Biochemist: What does the starting design look like on its target, a nitroreductase/quinone reductase family protein from Mycobacteriaceae?

The target sequence is: MRYSGAGGSLGASQPAVWAIRNVVAPVHRWIYRCSRGRVLARNILLLSTEGCRTGKVHTNPVFFLRDSDQFVICNVRPRNERTNPWVLNLRAHPTATVQIGADRITCDAHELEDAQVDRYWPRLVALWPAYREHYERSGDRTVFVLEPRV

The starting 94-residue minibinder is: GVEKILKELEELEKDTEEEITPEYSYSYQELLRFLLEFFRRVRKKIKEKGATSAEGMEAVAEEVGKEIYEENKKFPSKQTADDMVIFFKNQVNN

Folding the sequences together gives this model.
Amino acid sequence: MRYSGAGGSLGASQPAVWAIRNVVAPVHRWIYRCSRGRVLARNILLLSTEGCRTGKVHTNPVFFLRDSDQFVICNVRPRNERTNPWVLNLRAHPTATVQIGADRITCDAHELEDAQVDRYWPRLVALWPAYREHYERSGDRTVFVLEPRV
Amino acid sequence: GVEKILKELEELEKDTEEEITPEYSYSYQELLRFLLEFFRRVRKKIKEKGATSAEGMEAVAEEVGKEIYEENKKFPSKQTADDMVIFFKNQVNN
């Protein structure tokens, strides 16, 4: 199976299986290949959520922090932008699959209250400093803790 | 060779620009824009300097990674900038 960003129109009649295998964008694939088998060594996972309107699975690269066996993911909406679809999907159906390297882990998602977010915020800003600027302008940050099942 | 790396960078530039989508988290879109800038500057500078050796290409990538980090008031994070350089070095040595 090859990842393809441009020439995939010939497979349009195929079941969604091809889409799942090809969801990873060419740049994400380059990162995987050039890390010599390590996921972007620290802080990007593939998040799969069920679409709240479609019921279909959507897979997006997302920054994360690890807290013990749990994963912490964040979206900070810039001013004048829509709420990101994966936030809406997790609010509607709080189950996600996390992929890190070869590992696929089914998780329950728990949206944090603002006081709980403060616990992780310094680390999130250290990871991606633009979170602070965007939050200062929009007032809109959303953080989920993903808890592995079993 | 250098010609293979330049072709791969050109393809990465195109792919990165096409991959940017509002469906991704805004922070990931920001990462893609920095990667696009990194690929563009590295390709341009390799050509300008005639950097045909692996060591020359790697030195260009180190310079560009530092420039992007410093120009953006330490954004992306130092770790992200270093990772971009490391990934390129691994590509050169493939």

Structural biologist: All structures and binding effects here are computed, not measured. The binder's helix 2 sets Ser27, Glu30 and Leu31 against target Trp128 and nearby aromatic residues. Helix 1 lies along target Pro26, Val27 and Trp30, and helix 4 also reaches that tryptophan. Each step mutates the template, meaning the best design so far.

Biochemist: The first step combines Y26A, F39D and F87I. Binder Tyr26 touches target Pro78 and His134, and both phenylalanines meet target Trp30. What happens?

Structural biologist: Predicted affinity falls sharply, and the binder sits differently. Its Ala26 loses contact, Asp39 hydrogen-bonds to target His28, and Ile87 reaches target Trp128. Removing aromatic packing probably hurts, though no single mutation can be blamed.

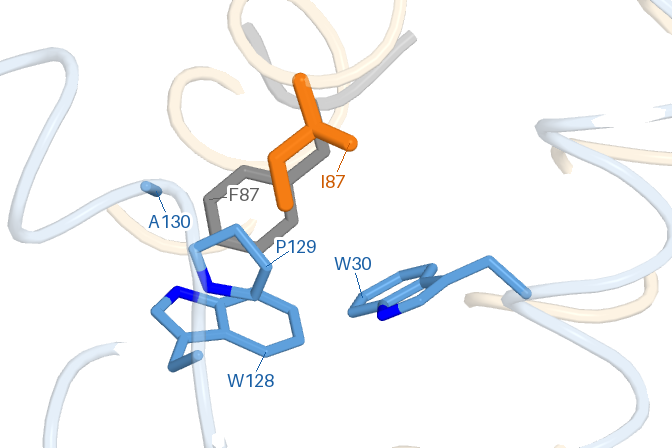
F87I near target Trp30 and Trp128, with the old binder overlaid on the new pose, the old side chain gray, the new orange and target residues blue. In every panel, a dashed line is a polar contact in that particular model; the description keeps to bonds found in a majority of the models.

Biochemist: What about Q79E, in helix 4, where the glutamine has no lasting contact?

Structural biologist: Predicted affinity holds level, so the template stays. Binder Glu79 reaches target Val39, but a carboxylate probably gains little against valine.

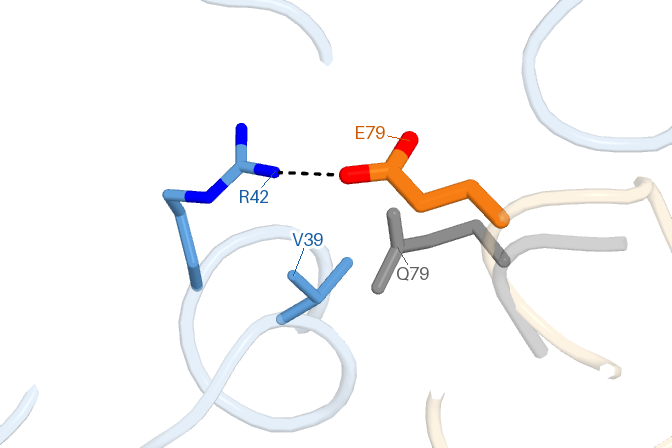
Q79E beside target Val39 and Arg42.

Biochemist: Binder Phe88, in the same helix, only grazes target Trp30. How does F88K fare?

Structural biologist: Predicted affinity falls steeply, with no reliable placement of the binder. So faint a contact cannot explain that; perhaps the ring supports the binder's own fold.

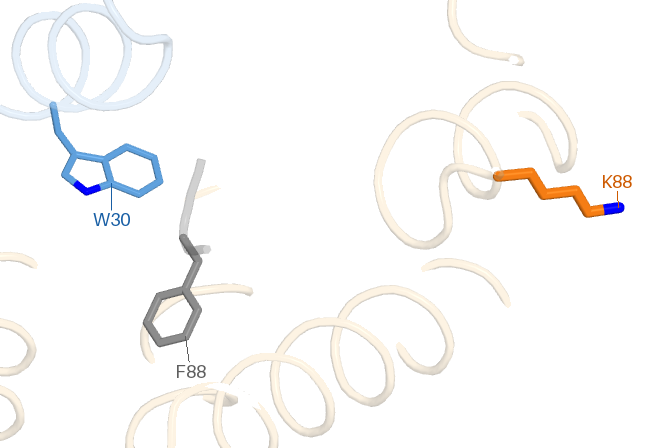
F88K near target Trp30, overlaid on the template's pose.

Biochemist: Take L12W, N90I and Q91I. Binder Leu12 and Gln91 contact target Trp30, while Asn90 hydrogen-bonds to the backbone of target Cys34.

Structural biologist: There is a large fall in predicted affinity, and the pose is uncertain. Added bulk and lost hydrogen-bonding groups could both contribute.

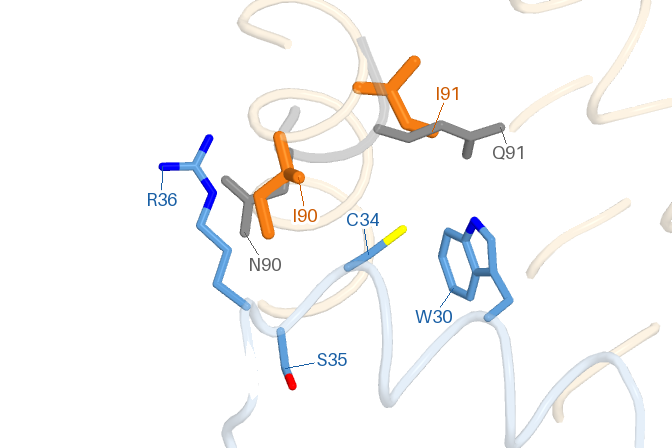
N90I and Q91I near target Trp30 and Cys34, overlaid on the template's pose.

Biochemist: And F87D? That helix 4 ring rests against target Trp30, Ile31, Cys34, Ser35 and Leu40.

Structural biologist: Predicted affinity rises, making this the template. Binder Asp87 still touches target Trp30 and hydrogen-bonds to the backbone of target Leu40, while binder Asp83 gains a salt bridge to target Arg42. A short carboxylate suits a backbone NH, and these polar contacts apparently outweigh the lost packing.

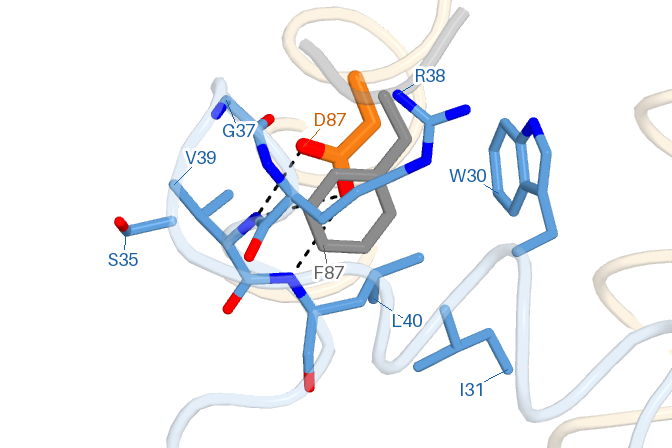
F87D among target Trp30, Val39 and Leu40.

Biochemist: In a binder loop, Ser77 leans on target Pro129. What does S77P do?

Structural biologist: Predicted affinity falls. The proline adds contact with target Trp128, but binder Leu32 leaves target Val27. A stiffer loop may disturb the fit elsewhere.

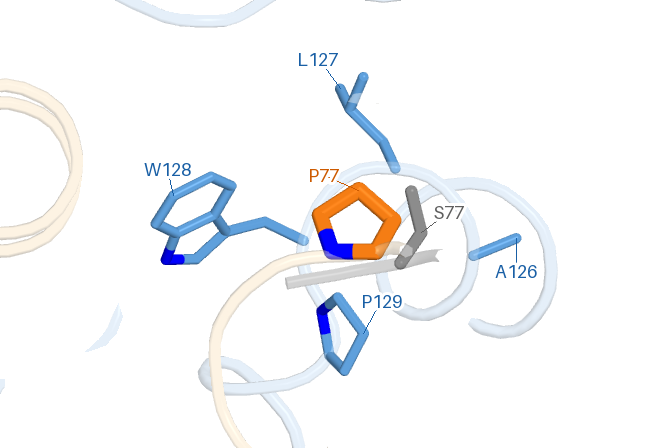
S77P beside target Trp128 and Pro129.

Biochemist: How about D15E, where helix 1 meets target Pro26?

Structural biologist: Predicted affinity barely moves, and the template stands. Binder Glu15 just brushes target Arg29, suggesting a tolerant edge position.

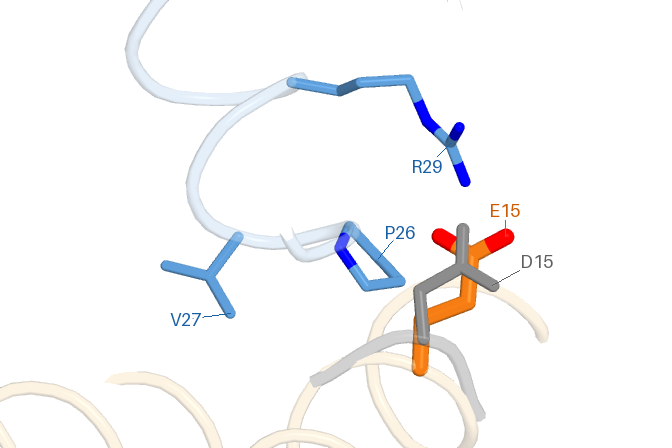
D15E near target Pro26 and Arg29.

Biochemist: Next door, binder Thr16 touches target Val27. What comes of T16V?

Structural biologist: Predicted affinity is about the same, so threonine stays. The valine meets target Trp30 instead, plausibly an even trade.

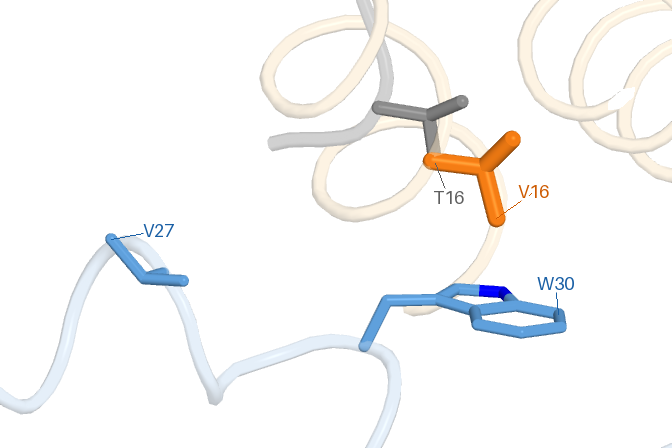
T16V with target Val27 and Trp30.

Biochemist: Consider F75L, Q79I and T80D. Binder Phe75 lies against target Ala130, sharing a backbone hydrogen bond. Gln79 skims target Arg42, and Thr80 skims target Leu40, Leu127 and Trp128.

Structural biologist: Predicted affinity falls a long way, and no dependable pose emerges. Losing the ring or placing charge near hydrophobic residues might be responsible.

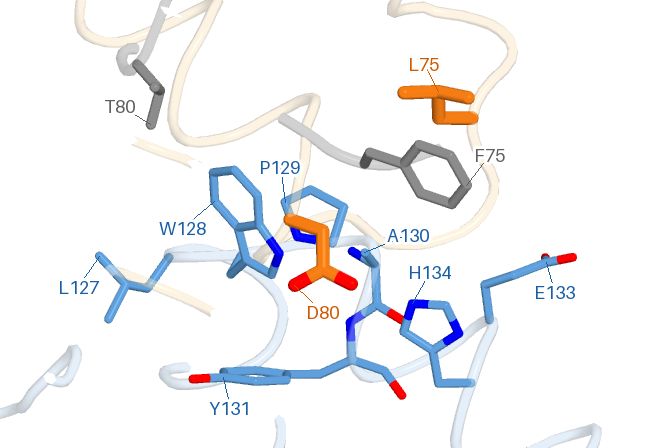
F75L and T80D near target Trp128 and Ala130, overlaid on the template's pose.

Biochemist: And E23V, at a loop position lightly touching target Asn60 and Asn84?

Structural biologist: It leaves predicted affinity essentially unchanged and is not kept. Valine's contacts are also faint, so this side chain probably matters little.

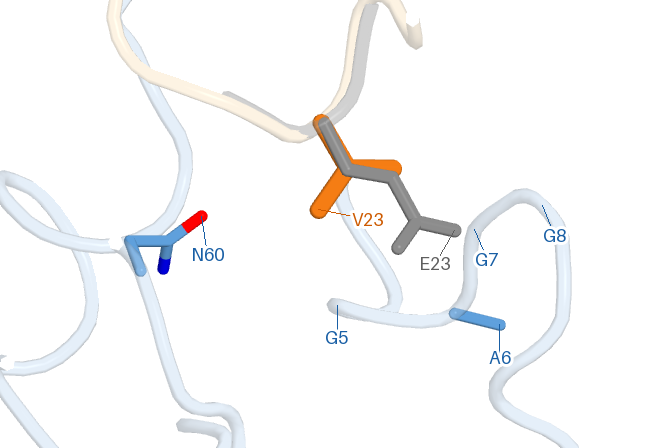
E23V near target Gly7 and Asn60.

Biochemist: In this template, binder Asn90 has no stable partner. What follows from N90D?

Structural biologist: A fall in predicted affinity. The aspartate forms a salt bridge with target Arg38, but binder Asp83 loses target Val39 and Arg42. The new pairing may cost a more useful one.

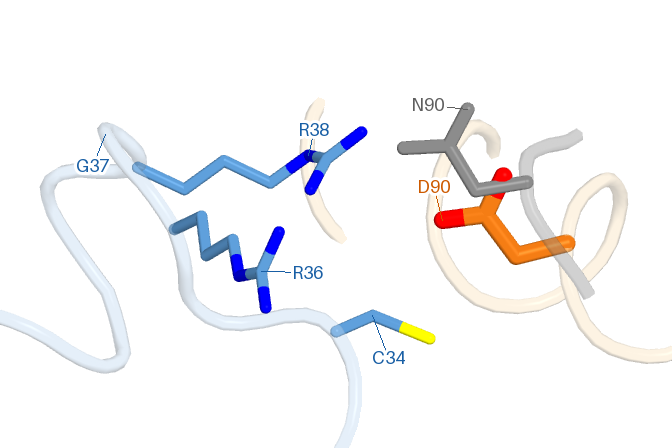
N90D beside target Arg36 and Arg38.

Biochemist: Now E30W, L32W and K74R. Binder Glu30 hydrogen-bonds to target Trp128 and His134, Leu32 touches target Val27, and Lys74 pairs backbones with target Ala130.

Structural biologist: Predicted affinity falls heavily, leaving the pose unresolved. The tryptophans may crowd helix 2's contact face, besides removing its carboxylate.

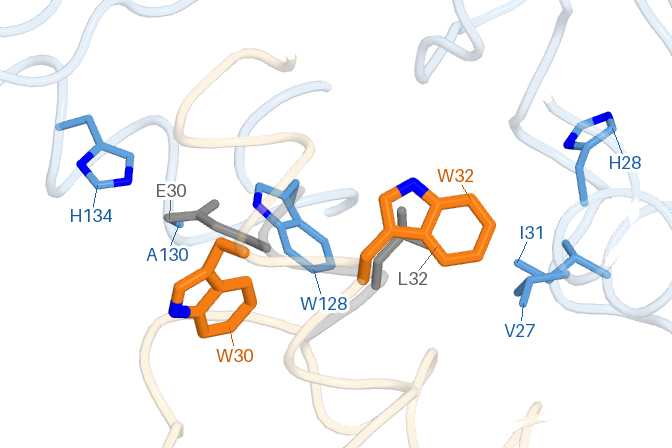
E30W and L32W near target Val27, Trp128 and His134, overlaid on the template's pose.

Biochemist: What of D15N, Y26N and D87E? Binder Asp15 meets target Pro26, Tyr26 meets target Pro78 and His134, and Asp87 bonds to the target's Leu40 backbone.

Structural biologist: Together they make predicted affinity fall. Binder Asn15 keeps its contact, but Asn26 loses target His134. Binder Glu87 trades the backbone bond for a salt bridge to target Arg33, and binder Asp83 loses its bridge. Glutamate may be too long here, though this step cannot isolate that.

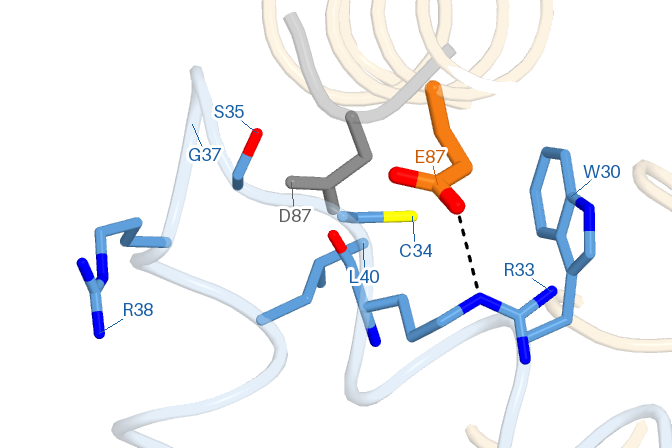
D87E among target Trp30, Arg33 and Leu40.

Biochemist: And Y26E alone, replacing that ring against target Pro78 and His134?

Structural biologist: Predicted affinity falls sharply. The pose shifts, and the glutamate loses target His134 while sitting close to target Glu81. Despite a backbone hydrogen bond there, charge repulsion probably compounds the lost packing.

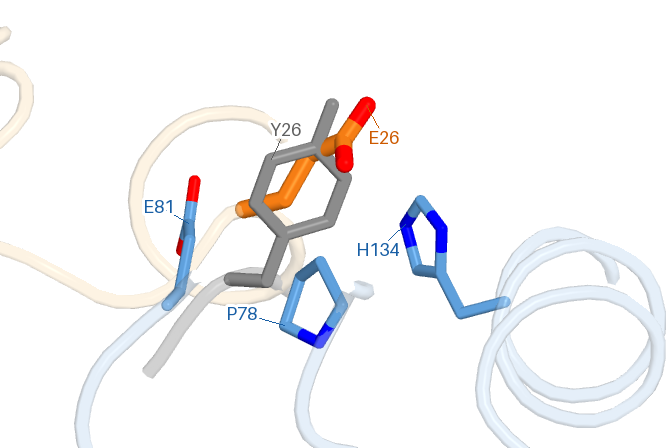
Y26E with target Pro78, Glu81 and His134.

Biochemist: E30R changes the binder's hydrogen-bond partner for target Trp128 and His134. What is the result?

Structural biologist: A steep fall in predicted affinity, without a trustworthy pose. Arginine is longer, positive and a hydrogen-bond donor, whereas this site seems to want an acceptor.

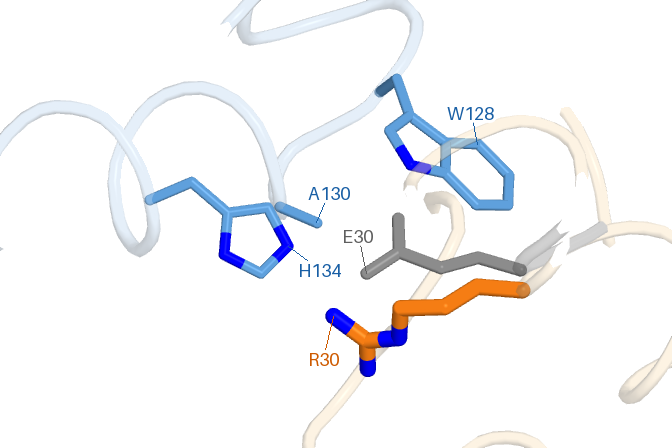
E30R near target Trp128 and His134, overlaid on the template's pose.

Biochemist: How do E19A, F75L and D83E fare? Binder Glu19 bonds to the target's Val27 backbone, Phe75 touches target Ala130, and Asp83 pairs with target Arg42.

Structural biologist: Predicted affinity falls far below the template's. In a shifted pose, binder Leu75 still touches target Ala130, but Ala19 and Glu83 have no steady partners. Losing polar anchors on separate helices is a likely cause.

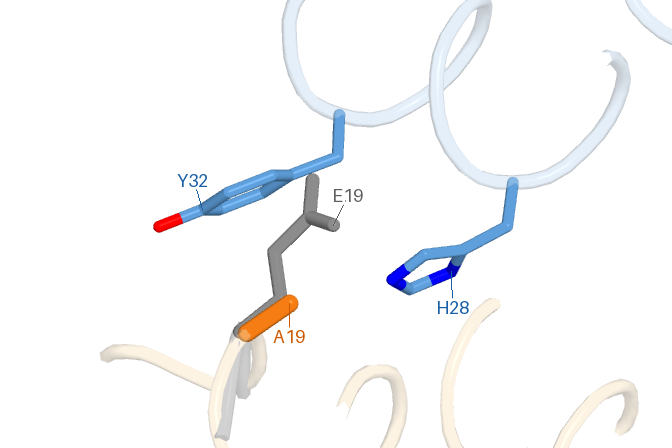
E19A near target His28 and Tyr32, with the old binder overlaid on the new pose.

Biochemist: What about E23D, K74H and F75Q? Binder Glu23 grazes target Asn60 and Asn84, and the other two share backbone hydrogen bonds with target Ala130.

Structural biologist: The fall in predicted affinity is large, and the placement is unreliable. Every variant replacing binder Phe75 fares poorly, hinting that its ring matters, but other mutations always come with it.

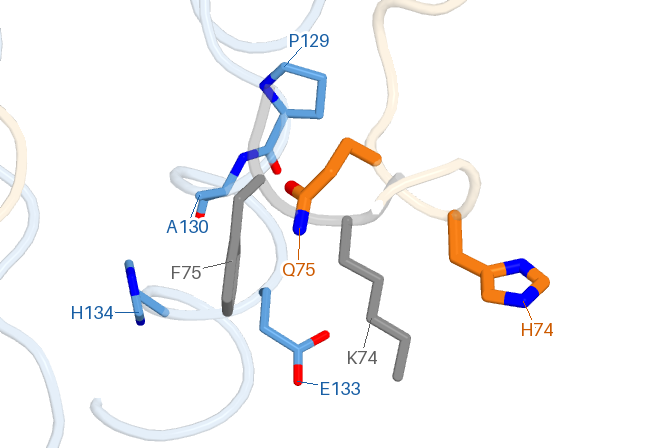
F75Q and K74H near target Ala130 and Glu133, overlaid on the template's pose.

Biochemist: Take S27D, P76M and N94Q. Binder Ser27 sits against target Phe63, Trp128 and Tyr131, Pro76 touches target Trp128, and Asn94 has no regular contact.

Structural biologist: Predicted affinity rises greatly, and this becomes the template. Binder Asp27 keeps those aromatic neighbours and adds a hydrogen bond to target Tyr131. Met76 only brushes target Pro129, binder Gln94 stays free, and Phe75 gains contact with target Glu133. The new hydrogen bond is a plausible reason, but the three mutations are never separated.

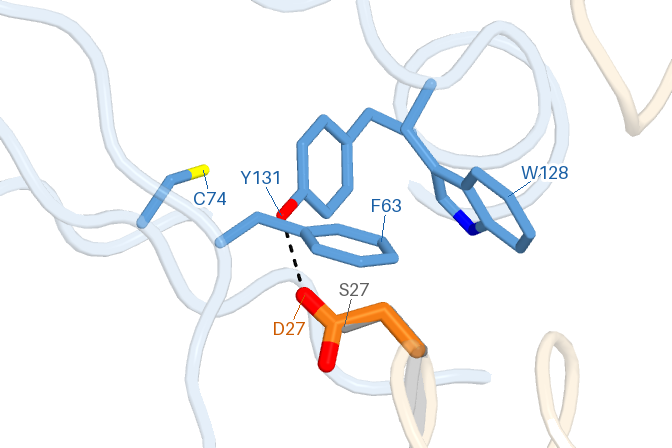
S27D among target Phe63, Trp128 and Tyr131.

Biochemist: Which design comes out best overall?

Structural biologist: The one carrying S27D, P76M, F87D and N94Q, with a confidently modelled interface and predicted affinity far above the start.

Its sequence is: GVEKILKELEELEKDTEEEITPEYSYDYQELLRFLLEFFRRVRKKIKEKGATSAEGMEAVAEEVGKEIYEENKKFMSKQTADDMVIDFKNQVNQ

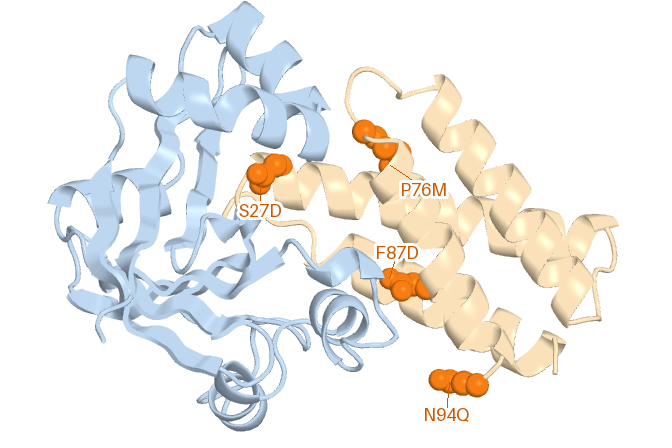
The final complex, with the target pale blue, the binder pale orange and side chains differing from the start as orange spheres.

Biochemist: So what does this target want from a binder?

Structural biologist: The predictions favor hydrophobic packing combined with precisely placed carboxylates. On binder helix 2, that means an aromatic ring at 26 against target Pro78 and His134, glutamate at 30 for target Trp128 and His134, and probably aspartate at 27 for target Tyr131. On helix 4, they favor a short aspartate at 87 for the target's Val39 and Leu40 backbone, with binder Asp83 paired to target Arg42. Binder Glu19, Leu31 and Phe75 also look worth keeping, though none is tested alone.

They disfavor glutamate at binder position 26, arginine at 30, proline at 77, lysine at 88, and new salt bridges that come at the expense of existing ones. Binder positions 15, 16 and 23 tolerate the single mutations tried, with no predicted gain.